The target is phosphate propanoyltransferase.

Target sequence: MSQEILVSKITQEIISYINRVPVPVTVSNRHIHLSKEAKEILFGGKPLTVKKYLGQPGQFAAEEVVKIIGPKGQFDAVRVVGPERKKCQVELSISDCYHLGINPIVRDSGKHEGTPGVLVIGPKGFIKMEEGVIVAQRHIHMTPEDAEKYGVKDLQLVRIRFDSGPRRGILGDVLIRVDEQFALECHLDVEEANALGIKNNDVVYMEIGGI

Starting minibinder sequence: NKKFERIVRNRFKKLYKLAELLYDYSKKEAKKVRKDIKKAKKDLKDGDGGDGKKSKKDDEKYLEFLEQRLKILEKTLKKLEKIFAVLERFRRRQ

Predicted structure:
């Protein structure tokens, strides 16, 4: 094997490493984000109690839970995630939606038009959401600095790769979300993670285009 | 996840150093091969006055060998230039 052929092969290996950026994964379970108004109705105005801080700055899983009721089923203890938002949003898996008897609709966070609603019950009251139940589109949070570094743009669709274990695969339609307040992190739901055998805090490889 | 970010950054630093070594080798070697090609082309022309048909055929094969080597080196250099552009973005200051 000549030296220039060996150098060419090593160069190609470098390309494969720089085209696949490691990103830590958070696997999301069923949860609800509340408006300030909904929190007051459901919990009587008390502040949410932090159970655990999450990977995105300022985000936390609360000690508080709610019951969610759909036409065909219910979940008795759905985790509240804080801080409060402008609108309530419930994030479920596709299977969870069928359990409740509602149509699963894949959406980016905050995109509620045409999505189903549910009844939400807390210890002090209840609300009826007319919309805002989504199956969250899988996505990668990053800063503008990350986006420039990796040559990706807000709202761009990319692929992620998981090459460990017996269920190796690639997922497309991974939405890039860019904000100065974010930290680099890939979010999958339980069904997406199980399909590839991904566990919370595993590493996936974001495919960036280009060489 | 500051520890994770540091690990990724150090990985790309090491890849940058490796790419520099490959680039320096390939650039130096391409320069040498270009000189050898010029000489081989001149020898092929100057040998035209002789009647060594077998020697001319060997000289043509040597030239083809050199041209193939240069093609590989130039392709590698182009890839390494793209690698540097990407890795410079990864290295840029916070």
């Amino acid at each position: 094997m000549s030296q220039e052929i060996l150098v060419s092969k090593i160069t190609q290996e470098i390309i494969s490493y720089i085209n696949r950026v490691p990103v830590p994964v958070t696997v999301s379970n069923r949860h609800i984000h509340l408006s300030k108004e909904a929190k007051e109705i459901l919990f009587g105005g008390k502040p949410l109690t932090v159970k655990k801080y999450l990977g995105q700055p300022g985000q936390f899983a609360a000690e508080e839970v709610v019951k969610i009721i759909g036409p065909k089923g219910q979940f008795d203890a759905v985790r509240v995630v804080g801080p409060e938002r402008k609108k309530c949003q419930v994030e479920l898996s596709i299977s969870d939606c069928y359990h409740l008897g509602i149509n699963p609709i894949v959406r980016d966070s905050g995109k509620h038009e045409g999505t189903p609603g549910v009844l939400v019950i807390g210890p002090k009251g209840f609300i009826k959401m007319e919309e805002g139940v989504i199956v969250a589109q899988r996505h990668i949070h990053m800063t503008p600095e990350d986006a420039e570094k990796y040559g990706v743009k807000d709202l761009q669709l990319v692929r992620i790769r998981f090459d460990s274990g017996p269920r190796r695969g690639i997922l497309g339609d991974v939405l890039i979300r860019v904000d100065e307040q974010f930290a680099l992190e890939c979010h999958l739901d339980v069904e997406e993670a199980n399909a590839l055998g991904i566990k919370n805090n595993d590493v996936v490889y974001m495919e960036i285009g280009g060489i | 996840n500051k520890k994770f970010e540091r690990i990724v950054r150090n990985r790309f630093k090491k890849l940058y150093k490796l790419a520099e070594l490959l680039y320096d080798y390939s650039k130096k070697e391409a320069k040498k091969v270009r000189k050898d090609i010029k000489k081989a082309k001149k020898d092929l022309k100057d040998g035209d006055g002789g009647d060594g048909k077998k020697s001319k055929k060997d000289d043509e094969k040597y030239l083809e060998f050199l041209e193939q080597r240069l093609k590989i080196l130039e392709k590698t250099l182009k890839k390494l230039e793209k690698i540097f552009a990407v890795l410079e973005r990864f290295r840029r200051r916070q």

All structures and binding effects described here are computed, and none has been measured.

The first trial applies R69E/I72K to the starting binder, which serves as the parent sequence until a variant outperforms it. Predicted binding is much weaker. Both original residues, on the binder's second helix, lie against target E4, and R69 forms a salt bridge with it. The variant has no reliably modelled bound structure. A glutamate facing E4 would replace attraction with repulsion, but either change could contribute.

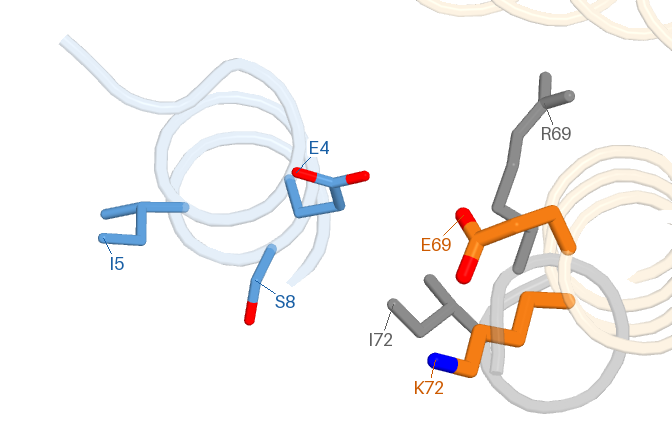
Binder changes R69E/I72K near target E4, I5 and S8, with old side chains in gray, new ones in orange and target residues in blue. Each close-up shows one of several predicted models, with close polar atoms joined by dashes; the description keeps to bonds found in a majority of the models.

Next comes L18A, in the binder's first helix, and the modelled interaction gets far weaker. The leucine rests on target I14, whereas the alanine variant cannot be placed on the target with confidence. A methyl group is probably too small to fill this hydrophobic contact.

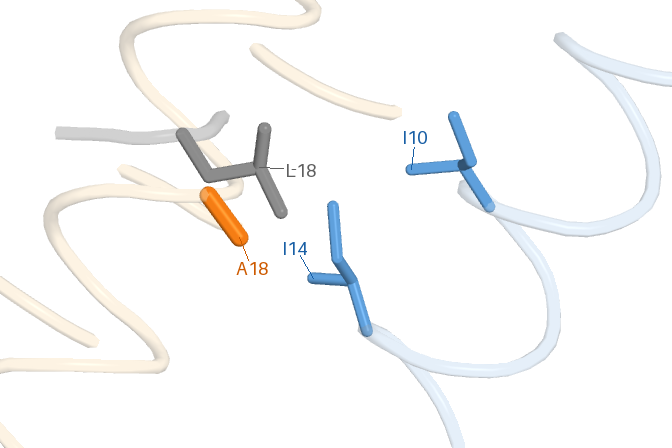
Binder change L18A beside target I10 and I14.

The pair I72L/R93F comes out ahead in the prediction. Binder L72 keeps the contact with target E4 and also reaches I5 and S8. Near the end of the second helix, R93 has no lasting contact, while F93 lies against target E145, E148 and K149, whose side-chain carbons can accommodate a ring. Binder L15 gains target Y17, binder F65 gains M1, and binder R69 shifts its packing from E4 to M1. Both changes broaden the interface, so neither can take sole credit. Both enter the parent sequence.

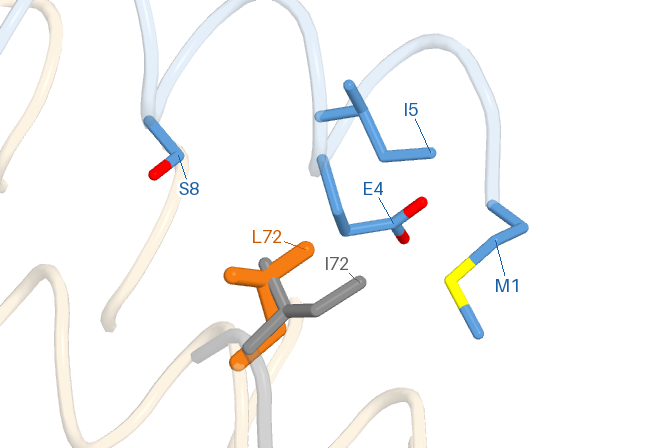
Binder change I72L with target M1, E4, I5 and S8.

L80N is predicted to destabilize the complex severely. The leucine packs against target T11, and the asparagine forms a hydrogen bond with it instead. Binder R11 also gains a hydrogen bond to the backbone of target R20. These bonds apparently cannot repay the loss of nonpolar packing and the cost of removing an amide from water.

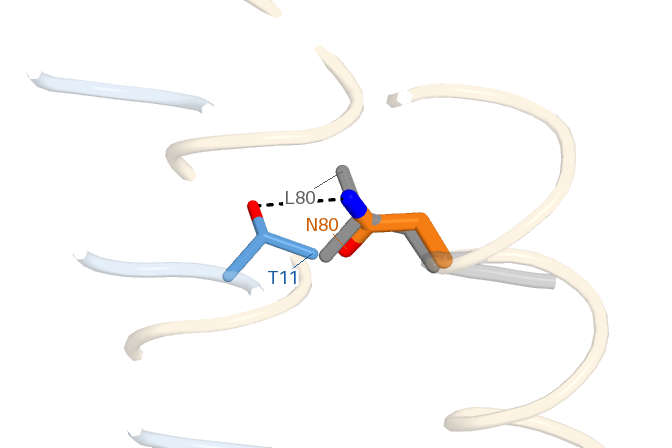
Binder change L80N next to target T11.

With A19L/L80R, predicted binding falls far below that of the parent sequence. Binder A19 only grazes target I14, and L80 covers target T11, but the variant yields no dependable bound arrangement. A poor fit for arginine would agree with the asparagine result, suggesting that position 80 prefers a nonpolar side chain. Crowding at position 19 is also possible.

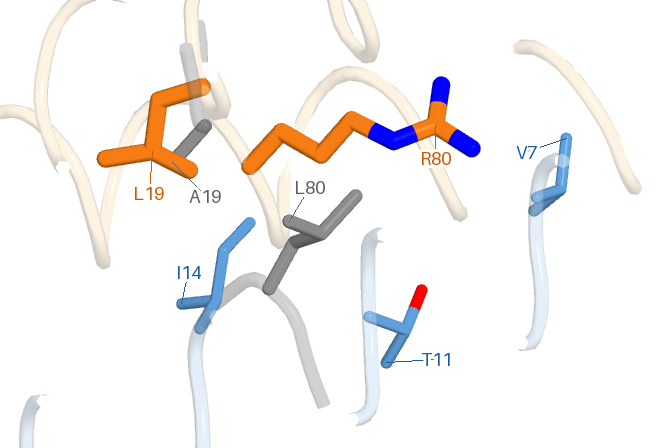
Binder changes A19L/L80R among target V7, T11 and I14.

The change F4L is predicted to be very harmful. At the start of the first helix, the phenylalanine spreads across target P22, V23, P24 and V203, while leucine retains only the prolines. Binder F12 picks up target I18, evidently without compensating. This hydrophobic strand surface seems to need the breadth of an aromatic ring.

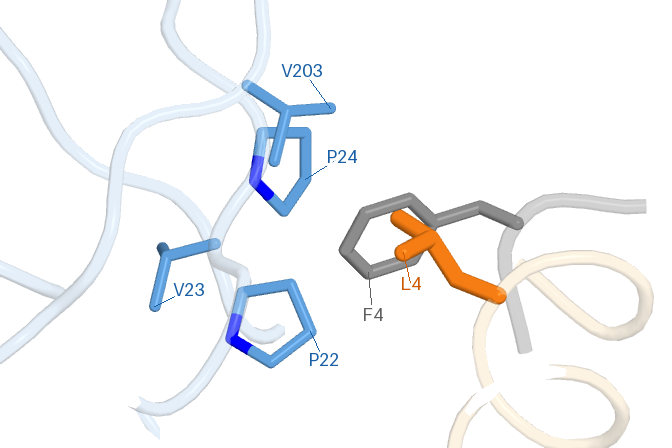
Binder change F4L against target P22, V23, P24 and V203.

R11Q comes out far behind in the prediction. Binder R11 makes only glancing contact with target Y17, R20 and Y205, and the glutamine forms a hydrogen bond to Y17. However, binder F4 loses target V23 and P24, and binder V8 loses target P22. The local gain may come at the price of displacing this end of the helix.

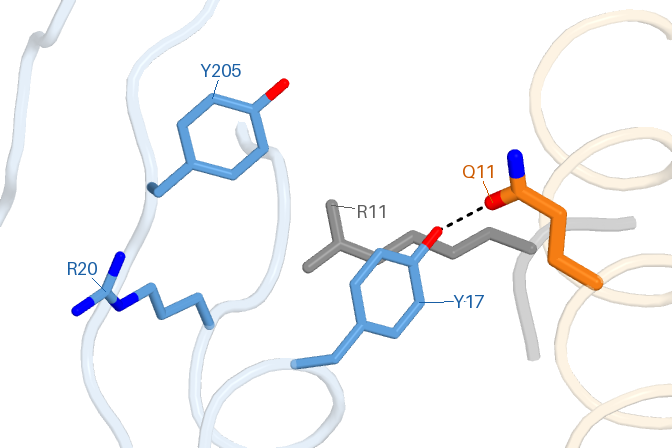
Binder change R11Q near target Y17, R20 and Y205.

When R89L is introduced, the modelled interaction gets much weaker. The arginine, late in the second helix, lies along target K149 and donates a hydrogen bond to its backbone. The variant's position on the target is uncertain. Leucine has no side-chain donor, so losing that bond is a plausible cause.

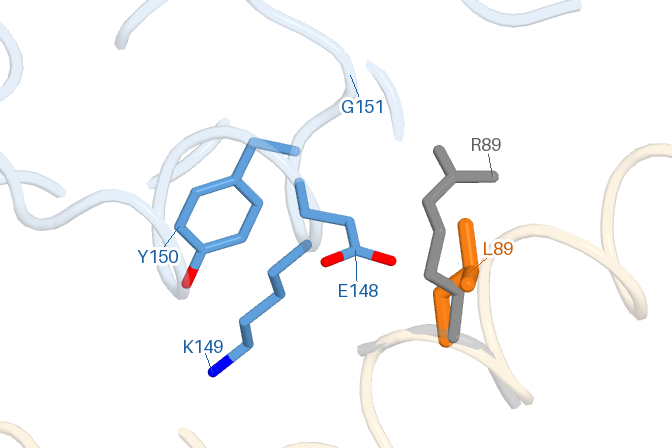
Binder change R89L, with the variant laid onto the earlier design's pose, near target E148, K149, Y150 and G151.

The combination F4L/A19I is predicted to destabilize the complex greatly. Binder L4 holds only target P22, although I19 now packs against target I14. Binder L15 also reaches I14, and binder R11 bonds to target Y17. Meanwhile, binder L18, I83 and L87 lose target I10, I211 and I18, respectively. Since F4L alone already carries a large penalty, this trial shows only that A19I does not rescue it.

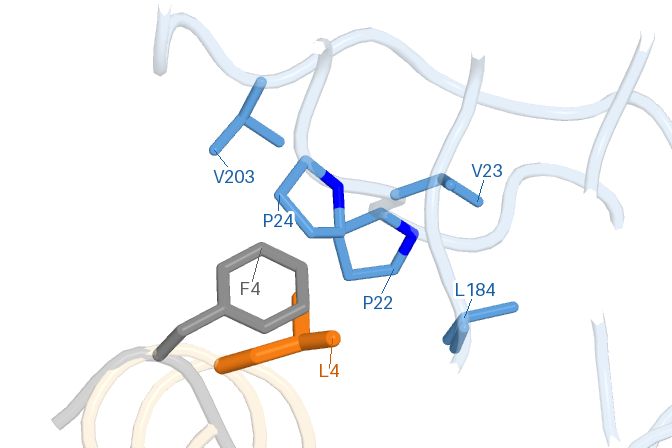
Binder change F4L with target P22, V23, P24, L184 and V203.

For L22F/L87M, predicted binding is far weaker. Binder F22 touches target V7 and I10 just as the leucine does, while M87 fails to keep the hold of L87 on target I18. Some contacts appear elsewhere, including a hydrogen bond from binder Y25 to target E4, but binder L18, R69 and I83 lose target I10, M1 and I211, respectively. The bulkier ring or the more flexible methionine could be unsettling the fit.

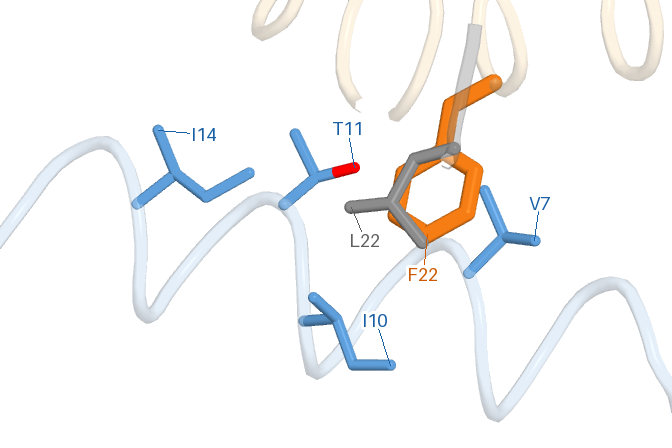
Binder change L22F beside target V7, I10, T11 and I14.

L72K, tested alone, is predicted to be harmful. The leucine's contacts with target E4, I5 and S8 vanish, and binder F65 and R69 release target M1. Lysine might seem a natural partner for E4, yet it forms no persistent contact, probably favoring solvent. Together with the earlier isoleucine and leucine variants, this suggests that nonpolar packing matters more here than charge.

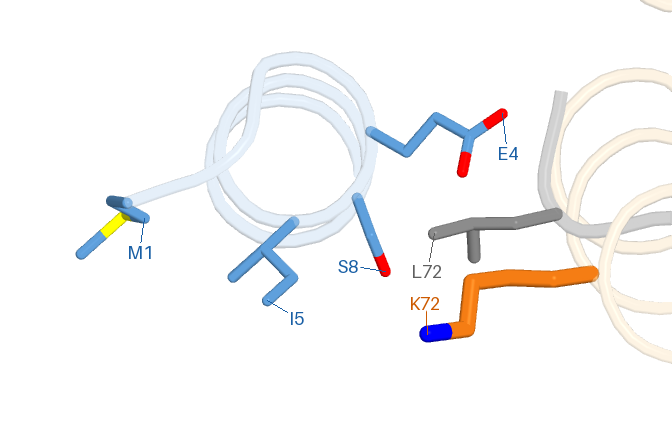
Binder change L72K near target M1, E4, I5 and S8.

With F90R, the modelled interaction gets stronger. The phenylalanine lies against target K149 and Y150. Arginine keeps these contacts, extends to target I18 and forms a hydrogen bond with its backbone. Binder L15 also gains target I14, although binder V8 loses target P22. The long side chain appears to bridge neighboring parts of the target, and R90 joins the parent sequence.

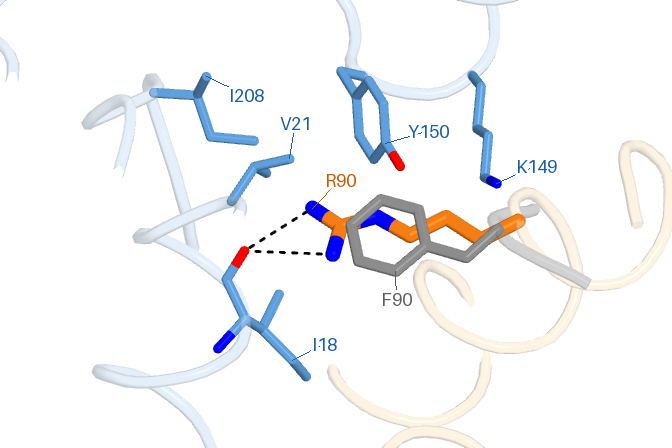
Binder change F90R amid target I18, V21, K149, Y150 and I208.

A19D/Y25F falls well behind in the prediction. Binder D19 gives up the alanine's faint contact with target I14, while F25 keeps the tyrosine's contact with target V7 and adds Q3. Binder L18 and I83 lose target I10 and I211, respectively. A carboxylate beside hydrophobic I14 is a likely liability, although its effect cannot be separated from removal of the tyrosine hydroxyl.

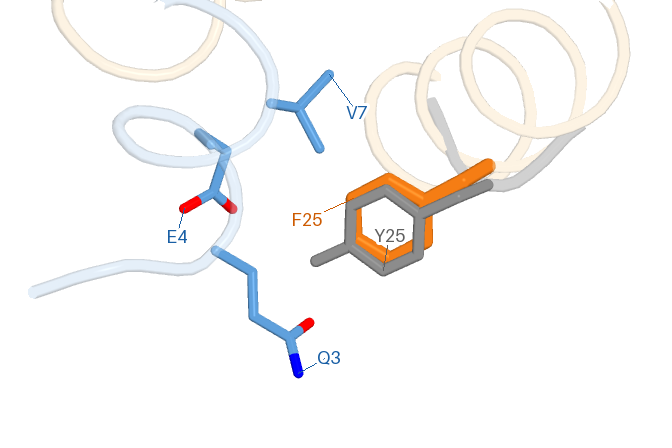
Binder change Y25F with target Q3, E4 and V7.

R90W is predicted to stabilize the complex. Tryptophan gives up the arginine's backbone hydrogen bond but keeps target I18, K149 and Y150 and adds V21. Elsewhere, binder Y25 gains target Q3. Since both arginine and tryptophan improve on phenylalanine, reach and surface coverage seem more important here than positive charge. W90 is carried into the parent sequence.

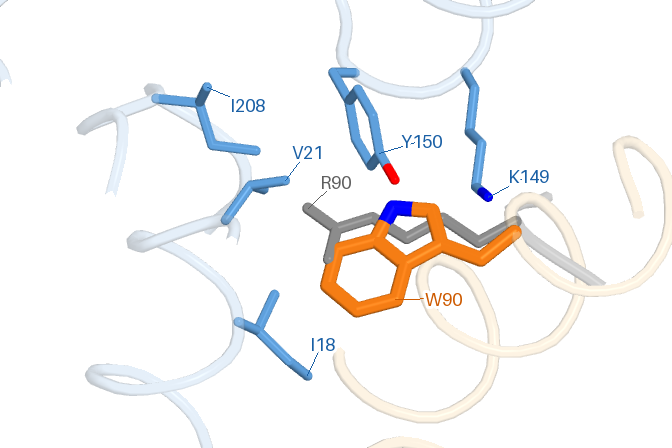
Binder change R90W amid target I18, V21, K149, Y150 and I208.

The pair N1W/W90E makes predicted binding much weaker. Binder N1, at the chain's tip, has no regular target partner, whereas W90 covers target I18, V21, K149 and Y150. No trustworthy bound structure emerges for the variant. A short, charged glutamate probably cannot replace the indole on this largely nonpolar surface, though N1W may also contribute.

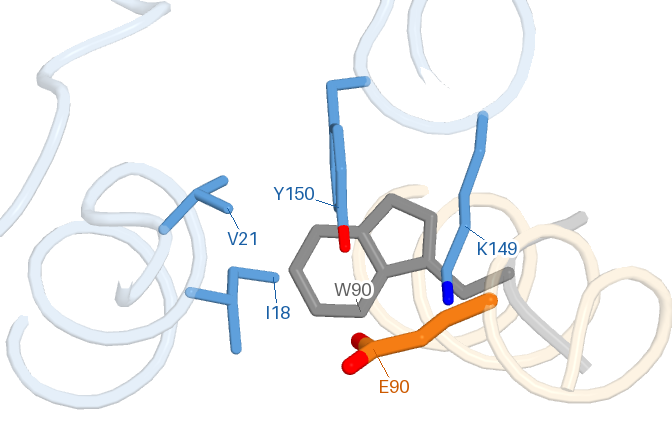
Binder change W90E near target I18, V21, K149 and Y150.

K82V is predicted to be strongly harmful. Lysine and valine both pack against target I211 from the second helix. Binder F93 gains target E145, but binder K79 loses target T11 and W90 loses target V21. The local contact does not explain the penalty. One possibility is that valine, branched at its beta carbon, suits the helix less well and disturbs its neighbors.

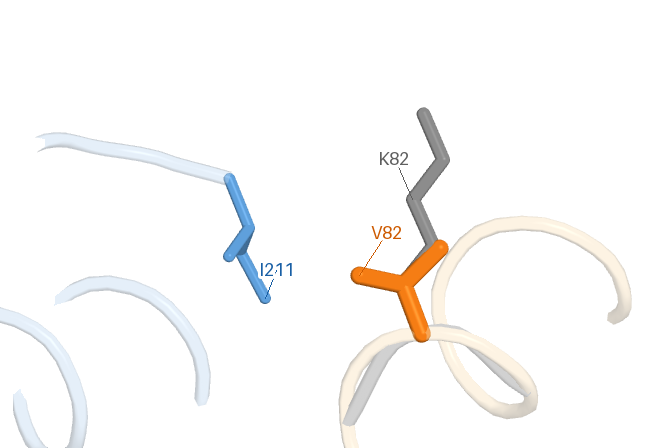
Binder change K82V next to target I211.

With R11Y/K82T, the modelled interaction gets far weaker. In the current parent sequence, binder R11 bonds to the backbone of target Y17 and R20 and packs on Y17 and P22. Tyrosine preserves the bonds and the P22 contact, but trades packing on Y17 for target Y205. Binder T82 still touches target I211, binder Y25 switches from packing on target Q3 to hydrogen bonding, and binder K79 again loses target T11. Threonine is beta-branched like valine, which could explain the similar result, but the tyrosine's share remains unknown.

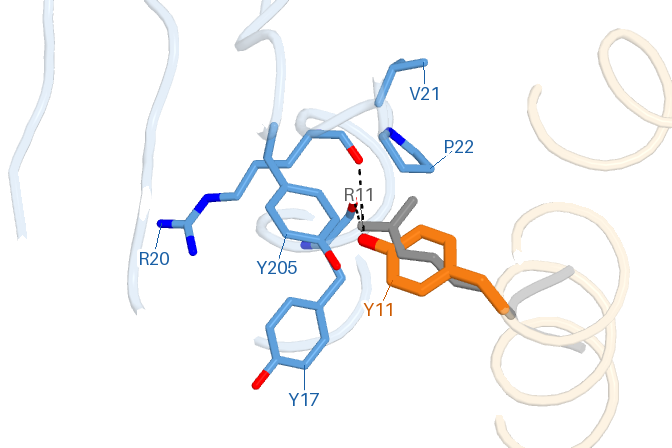
Binder change R11Y with target Y17, R20, V21, P22 and Y205.

The best design overall carries I72L/F90W/R93F. Its predicted binding is much stronger than that of the starting sequence, and its interface is modelled with confidence.

Final sequence: NKKFERIVRNRFKKLYKLAELLYDYSKKEAKKVRKDIKKAKKDLKDGDGGDGKKSKKDDEKYLEFLEQRLKLLEKTLKKLEKIFAVLERWRRFQ

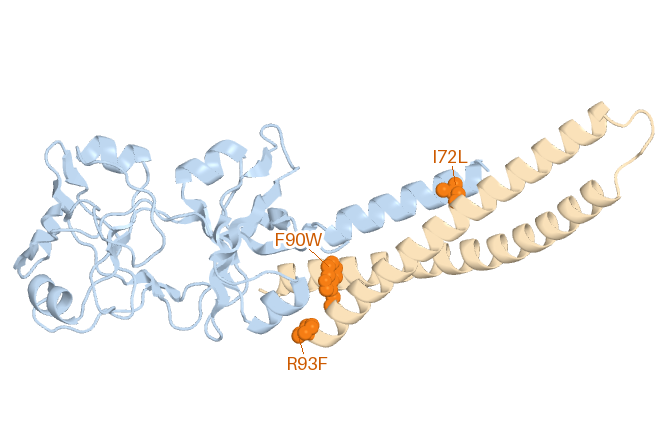
The whole final complex, with the target in pale blue, the binder in pale orange and side chains that differ from the start as orange spheres.

The predictions favor a binder that covers the target's first helix with nonpolar side chains. Binder L18, L22, L80, I83, V86 and L87 cover the stretch containing target V7, I10, T11, I14, I15 and I18, while L72 packs near target E4 and I5. Aromatic rings extend the interface, with binder F4 on the strand surface around target P22, W90 between target I18 and Y150, and F93 against target E148 and K149.

The favored polar contacts come from long side chains. Binder R11 and R89 reach the target's backbone, R69 pairs with target E4, and K79 bonds to target Q12. Lysine is also preferred at binder position 82, beside target I211. The predictions argue against shrinking binder F4 or L18, placing polar groups at 72 or 80, removing arginine from 11 or 89, and putting a beta-branched residue at 82. Less certainly, they discourage acidic residues at 19, 69 and 90, which appear only in paired changes. A new hydrogen bond tends not to pay when it costs hydrophobic packing.